The target is an endonuclease from Bifidobacterium.

Target sequence: MLDRNWRSRYGELDVVALSPERTVLFVEVKTRRGIRYGVPQEAVTARKQANLRRAGVQWLLAAEHRLSHNGIRFDVISIVVPAGGKPVVRHIREAF

Starting nanobody binder, numbered sequentially along the chain: EVQLVESGGGLVQAGGSLRLSCVASGIITSEEGWAWYRQPPGNERDWVATIFGDEPKYADSVKGRFTVSRDNAKNTLYLQMNSLEPEDTATYYCWDYMSLIWGQGTLVTVSS

Modelled complex:
Amino acid sequence: MLDRNWRSRYGELDVVALSPERTVLFVEVKTRRGIRYGVPQEAVTARKQANLRRAGVQWLLAAEHRLSHNGIRFDVISIVVPAGGKPVVRHIREAF
Amino acid sequence: EVQLVESGGGLVQAGGSLRLSCVASGIITSEEGWAWYRQPPGNERDWVATIFGDEPKYADSVKGRFTVSRDNAKNTLYLQMNSLEPEDTATYYCWDYMSLIWGQGTLVTVSS
């Protein structure tokens, strides 16, 4: 993991990681509690997608982030915690 | 919908210069980022340079030799490559951060 909760003027990047293939991953983490089985999680809005992409570029341009990489990717990790139940985690690659 | 078309590649001797162009079919605004990446033959793609607005950043291997710039009137991204070395031989790709679209690539071969 390269970073977490990194703030820019366009918003906050929840997780920044580097894959084994040297792709920089910007991961949005969504947690919903009390949702009954089968209710879909809300997608990241188009406005939030655009701002997260701008925030990703700002992360790459920051002087303290000296790394080589072969590209970037935006993922979502969805965490659903049912009432009284065990968390369900889904990793949606290239979500946006 | 953005499409990216690179041009300007070719064969050049070491120490020479080339300027690459990437023309976008859609509008890319000053608050959005463009980048150049390159893939040497038989190797992984590597980041070369990014521009966001007027702010450029470069990979250490090209800093001082390459300059990224944009011409918004022509919807075009440029890469000026000076003091070329054989290790700069690669297919060069344009990348748009907002649409997550690659261009088709343009081949640069630097002979010793």

All structures and outcomes here are computed predictions, not laboratory measurements.

## Step 1: Gly33 and Ser99

What Gly33 to Ala and Ser99 to Glu produce together is tighter predicted binding. Gly33 has no steady contact, whereas the alanine methyl group meets target Val57, plausibly filling a small hydrophobic gap. Position 99 only grazes target Arg53 before and after. Binder Glu32, Phe52 and Trp95 also gain packing against target Arg54, Gln58 and Ile72, respectively. Neither substitution can be credited alone, and the variant becomes the parent, the design on which further changes are made.

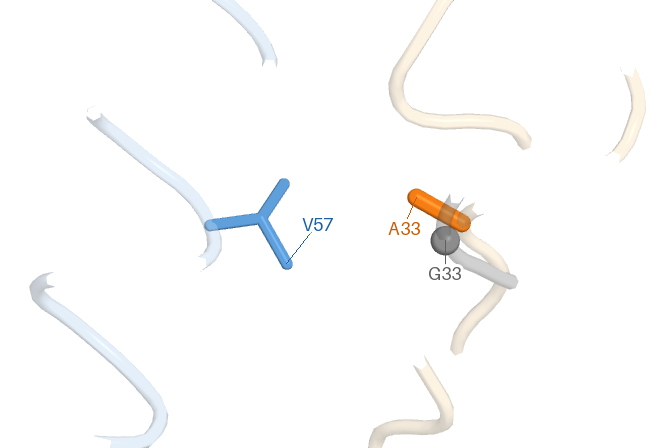
Gly33 to Ala beside target Val57, with the old residue gray, the new one orange and the target blue. Throughout, dashed lines are the polar contacts of just the one model drawn; the text counts only contacts that most of the models share.

## Step 2: Tyr97 and Met98

Following Tyr97 to Phe and Met98 to Ile, the modelled complex is far less stable. In the parent's CDR3 loop, Tyr97 rests against target Val57, Leu60 and Ile72, while Met98 lies along target Ala50, Arg53 and Arg54. The variant cannot be placed reliably, so whether the missing hydroxyl or the new branching is responsible remains unknown.

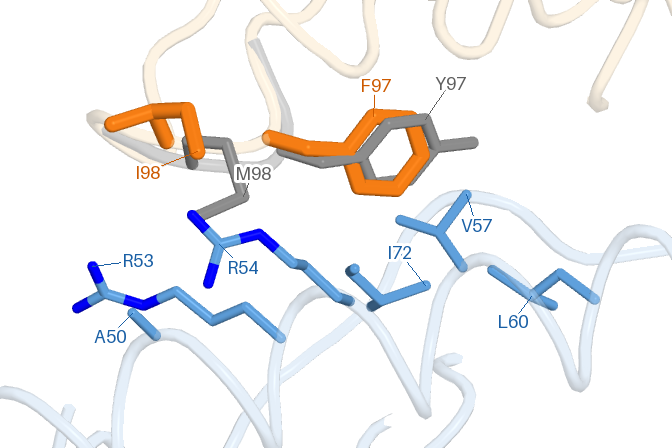
Tyr97 to Phe and Met98 to Ile, with target Ala50, Arg53, Arg54, Val57, Leu60 and Ile72.

## Step 3: Pro56 and Leu100

If Pro56 to Thr and Leu100 to Lys are engineered into the binder, the target is expected to find it a tighter partner. Position 56 still only brushes target Leu61. Lysine keeps leucine's contact with target Arg53 and trades target Phe74 for Phe96, while binder Trp95 loses its packing against target Ile72. These contacts do not readily explain the gain. Both substitutions pass into the new parent.

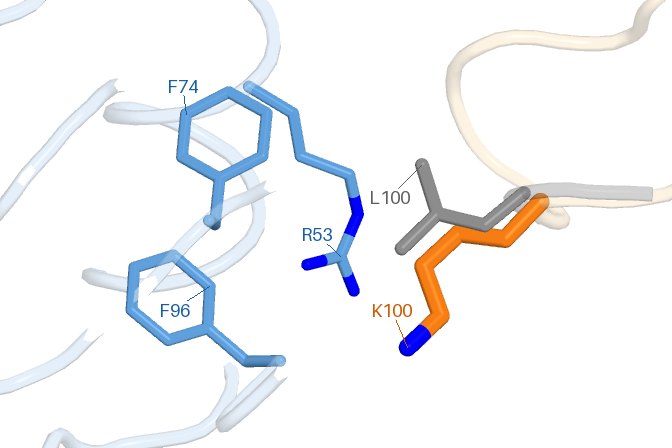
Leu100 to Lys, with target Arg53, Phe74 and Phe96.

## Step 4: Phe52 and Lys100

With Phe52 to Arg and Lys100 to Tyr, predicted binding goes down. Phe52, in CDR2, nestles among target Tyr10, Arg54, Val57, Gln58 and Leu61. Arginine hydrogen-bonds to the backbone of that Arg54, but loses Tyr10 and brings positive charge near target Arg9. Tyr100 exchanges lysine's contacts for a hydrogen bond to the backbone of target Ile72. Repulsion or lost packing could account for the decline.

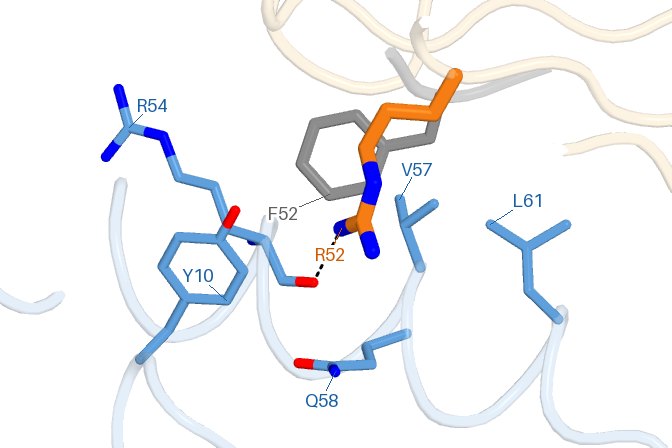
Phe52 to Arg, with target Tyr10, Arg54, Val57, Gln58 and Leu61.

## Step 5: Phe52 and Tyr97

For Phe52 to Tyr with Tyr97 to Arg, the computed result is a large loss of binding relative to the parent. No trustworthy arrangement of the complex emerges. A charge probably suits Tyr97's hydrophobic surroundings poorly, although the added hydroxyl at position 52 may also contribute.

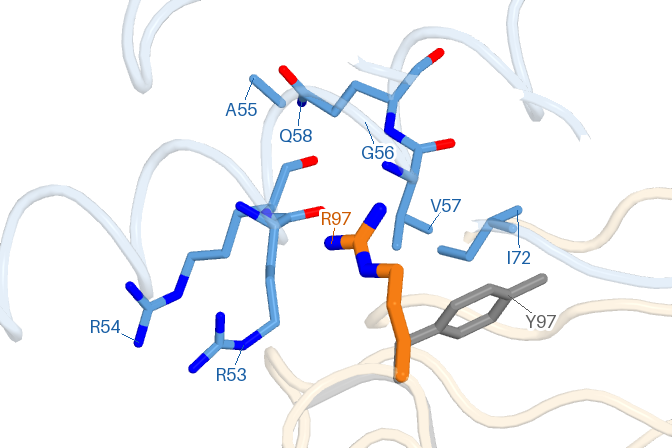
Tyr97 to Arg, laid onto the parent's pose, with target residues including Arg53, Val57 and Ile72.

## Step 6: Glu31 and Glu55

Glu31 to Gln and Glu55 to Thr produce essentially unaltered predicted binding. Position 31 has no lasting contact in either form, and threonine leans on target Leu61 as Glu55 does. Neither negative charge appears essential, and the parent is kept.

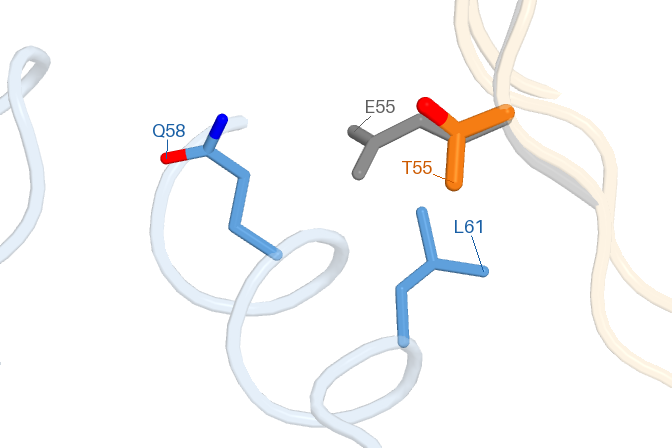
Glu55 to Thr, with target Gln58 and Leu61.

## Step 7: Thr29 and Glu31

Following Thr29 to Asp and Glu31 to Leu, the modelled complex is about equally stable. Neither CDR1 position engages the target steadily, before or after, which probably explains why such different chemistry is tolerated. Neither substitution is retained.

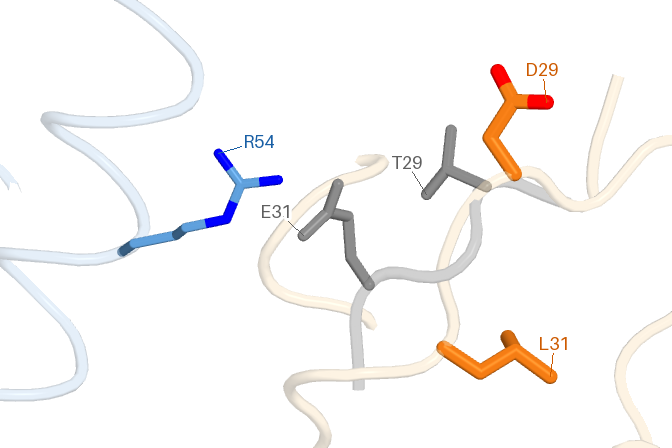
Thr29 to Asp and Glu31 to Leu, with target Arg54.

## Step 8: Glu31 and Glu32

If Glu31 to Leu and Glu32 to Ile are introduced, the binder is predicted to be a largely unchanged partner. Glu32 forms a salt bridge with target Arg54 in the starting design, but neither position holds a steady contact in the parent or the variant, so there seems little to lose. The backbone of binder Tyr97 gains a hydrogen bond to target Arg53 without evident benefit, and the parent stands.

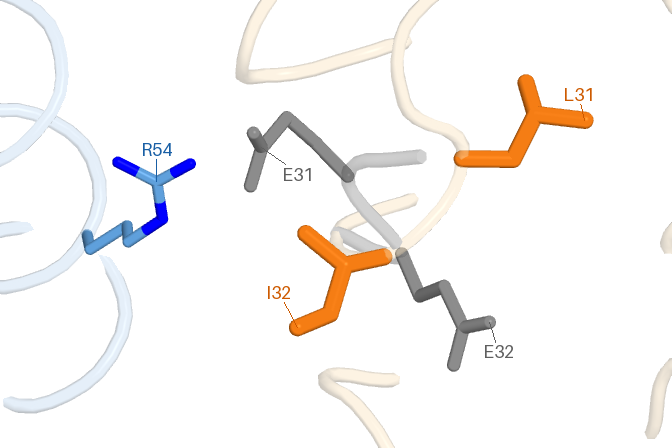
Glu31 to Leu and Glu32 to Ile, with target Arg54.

## Step 9: Phe52 and Thr56

With Phe52 to Gln and Thr56 to Val, predicted binding stays roughly where it is. Glutamine loses target Tyr10 but still lies against Val57, Gln58 and Leu61, adding hydrogen bonds to Gln58 and the Arg54 backbone. Binder position 56 remains marginal, while binder Glu55 leaves target Leu61 for a salt bridge with Arg9. Polar contacts may thus compensate for the missing ring. The parent is unchanged.

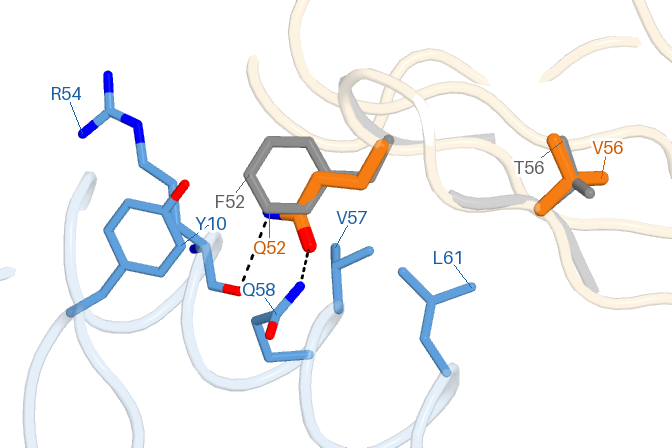
Phe52 to Gln and Thr56 to Val, with target Tyr10, Arg54, Val57, Gln58 and Leu61.

## Step 10: Tyr97 and Met98

When Tyr97 to Met and Met98 to Asp are examined, the result is a large predicted loss of binding. Met97 touches target Arg53 and Val57 but misses Leu60 and Ile72. The short, charged Asp98 keeps none of methionine's contacts. Binder Lys100 also loses target Arg53, although binder Trp95 regains target Ile72. Reduced nonpolar packing by CDR3 is a likely cause.

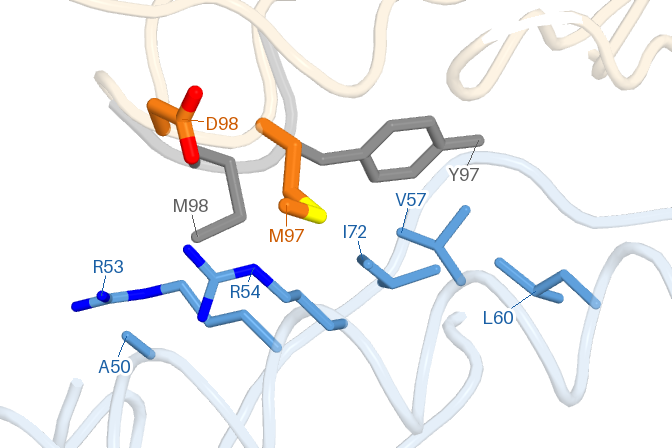
Tyr97 to Met and Met98 to Asp, with target Ala50, Arg53, Arg54, Val57, Leu60 and Ile72.

## Step 11: Glu55 and Trp95

What Glu55 to Asp and Trp95 to Tyr produce is much the same computed binding. The shorter aspartate only skims target Leu61, and tyrosine, like tryptophan, scarcely reaches target Ile72. Both contacts appear peripheral, and the parent is kept.

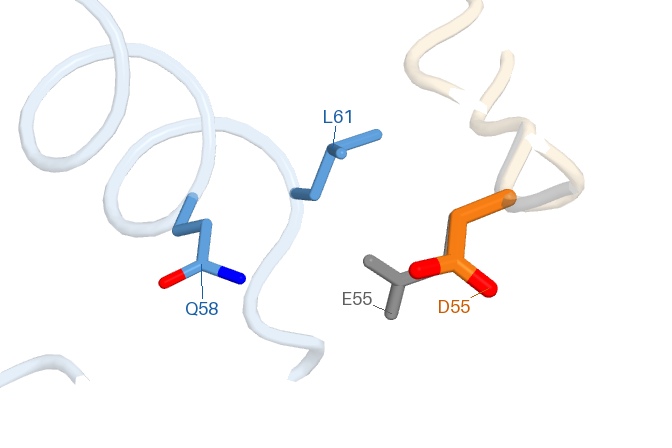
Glu55 to Asp, with target Gln58 and Leu61.

## Step 12: Ile28 and Lys100

After Ile28 to Leu and Lys100 to Arg, the complex is predicted to be about as stable as before. Position 28 has no steady partner either way. Arginine preserves lysine's packing against target Arg53 and Phe96, and its like charge near Arg53 carries no apparent net cost. Neither change is adopted.

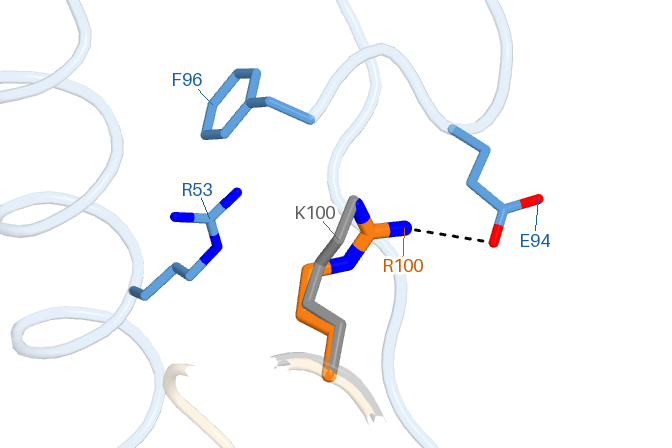
Lys100 to Arg, with target Arg53, Glu94 and Phe96.

## Step 13: Glu55 and Lys57

If Glu55 to Thr and Lys57 to Phe are built in, the target is expected to find the binder a looser partner. Lys57 donates hydrogen bonds to the backbone of target Leu60, Ala62 and His65, where a helix gives way to a loop. Phenylalanine keeps the contact with target Leu61 but cannot make those bonds. Thr55 now only grazes Leu61, yet it is tolerated in step 6, so suspicion falls mainly on binder position 57.

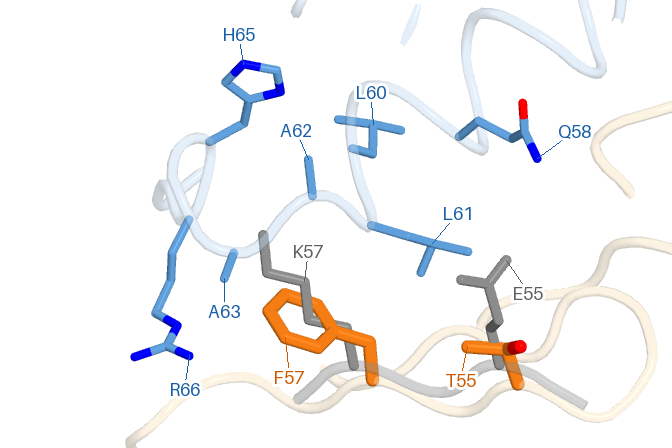
Lys57 to Phe and Glu55 to Thr, with target residues including Leu60, Leu61, Ala62 and His65.

## Step 14: Asp54 and Lys100

With Asp54 to Ser and Lys100 to Arg, computed binding stays about level. Neither residue at binder position 54 makes a lasting contact, and Arg100 again rests against target Arg53 and Phe96. Lysine and arginine seem interchangeable here, and the parent stands.

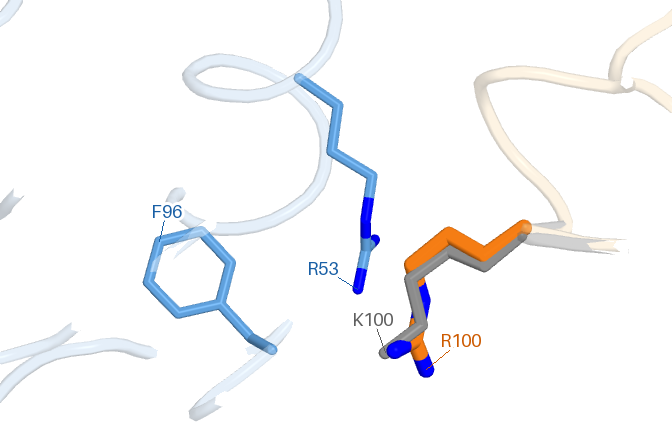
Lys100 to Arg, with target Arg53 and Phe96.

## Step 15: Phe52 and Thr56

For Phe52 to Val with Thr56 to Val, predicted binding falls far below the parent's. Val52 retains only target Leu61, and Val56 has no steady contact. This variant differs from that of step 9 solely in having valine instead of glutamine at position 52, which locates the damage. The short, branched side chain presumably cannot span the surface that phenylalanine or glutamine covers.

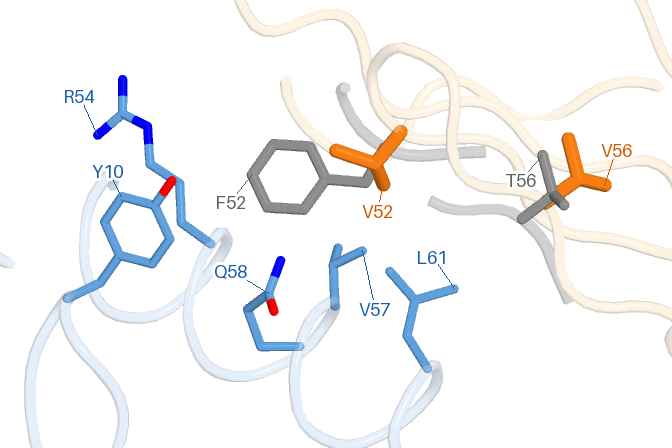
Phe52 to Val and Thr56 to Val, with target Tyr10, Arg54, Val57, Gln58 and Leu61.

## Step 16: Phe52 and Met98

Phe52 to Val and Met98 to Phe produce much weaker predicted binding. Val52 reaches only target Val57 and Leu61, and binder Ala33 loses its contact with Val57. Phe98 keeps methionine's partners. Given step 15, valine could explain the loss, leaving the effect of Phe98 unresolved.

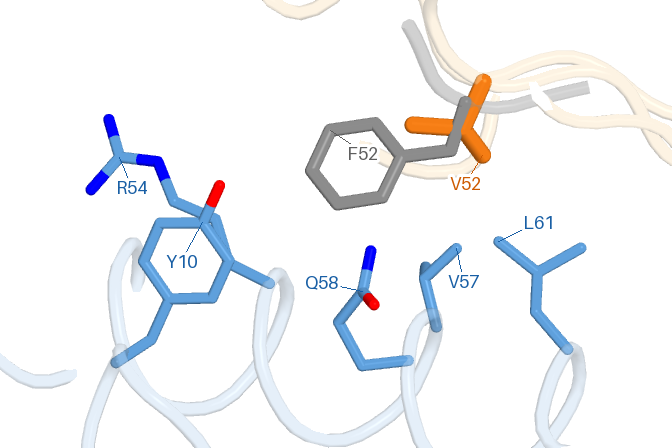
Phe52 to Val, with target Tyr10, Arg54, Val57, Gln58 and Leu61.

## Step 17: Gly53 and Lys57

Following Gly53 to Glu and Lys57 to Gln, the modelled complex is more stable. Where glycine has no steady contact, glutamate forms a salt bridge with target Arg9 and both touches and hydrogen-bonds to target Tyr10. Gln57 replaces lysine's hydrogen bonds by bonding to the backbone of target Leu61, and lies against Leu61 and Arg66. The backbone of binder Tyr97 also bonds to target Arg53. The new charge pairing is a plausible source of the gain, though neither substitution is tested alone. Both join the parent.

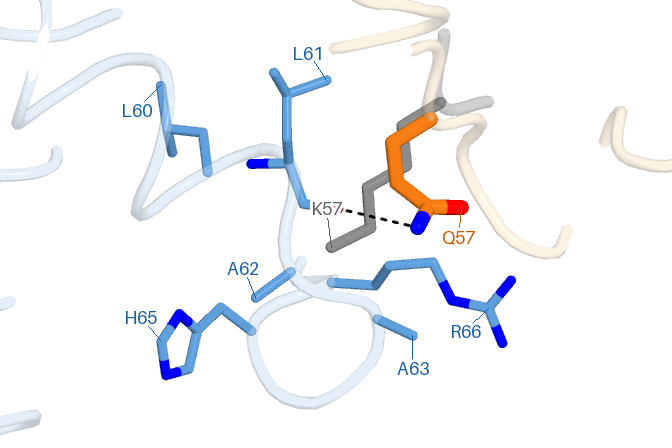
Lys57 to Gln, with target residues including Leu60, Leu61, Ala62, His65 and Arg66.

## Step 18: Gln57 and Met98

If Gln57 to Ile and Met98 to Tyr are introduced, the binder is predicted to be a far looser partner. Isoleucine keeps glutamine's packing but not its hydrogen bond, and tyrosine retains only target Ala50. Binder Thr50 loses target Leu61, and binder Tyr97 loses its bond to target Arg53. New polar links from binder Glu32, Tyr58 and Lys100 to target Arg54, Arg66 and Phe96, respectively, evidently fail to compensate. Either substitution could be responsible.

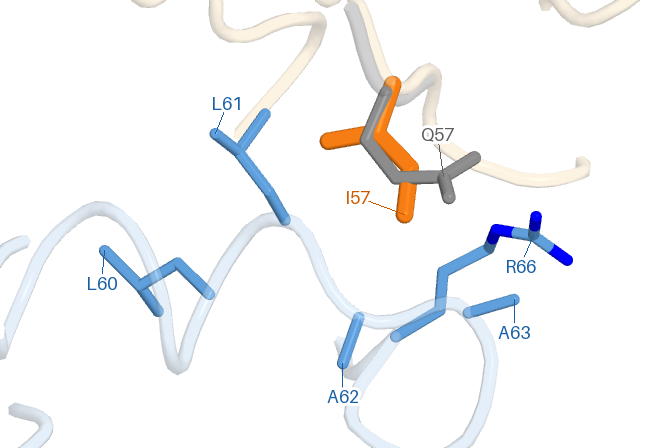
Gln57 to Ile, with target Leu60, Leu61, Ala62, Ala63 and Arg66.

## What the target wants

The best design is that of step 17, predicted to bind far better than the start. It carries Gly33 to Ala, Gly53 to Glu, Pro56 to Thr, Lys57 to Gln, Ser99 to Glu and Leu100 to Lys.

Final sequence: EVQLVESGGGLVQAGGSLRLSCVASGIITSEEAWAWYRQPPGNERDWVATIFEDETQYADSVKGRFTVSRDNAKNTLYLQMNSLEPEDTATYYCWDYMEKIWGQGTLVTVSS

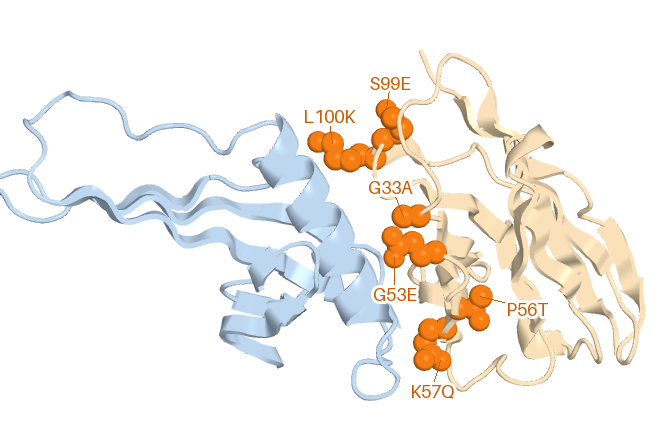
The final complex, with the target pale blue, the binder pale orange and side chains that differ from the start as orange spheres.

The predictions favor broad coverage of the target helix from Ala50 to Leu61 by binder Phe52, Tyr97 and Met98, with the small Ala33 alongside. Position 52 appears to need reach more than aromaticity, since glutamine also serves. Around this core, they favor Glu53 facing target Arg9 and Tyr10, together with a hydrogen-bond donor at binder position 57. Framework residues Tyr37, Arg45, Asp46 and Trp47 hold the target loop around His69 and Asn70, although no step tests them. Binder positions 28, 29, 31, 32, 54 and 55 appear tolerant.

The predictions disfavor valine at position 52, possibly a positive charge there, and probably purely hydrophobic side chains at position 57. They also argue against disturbing Tyr97 or Met98: every variant that alters either, always as part of a double substitution, fares far worse.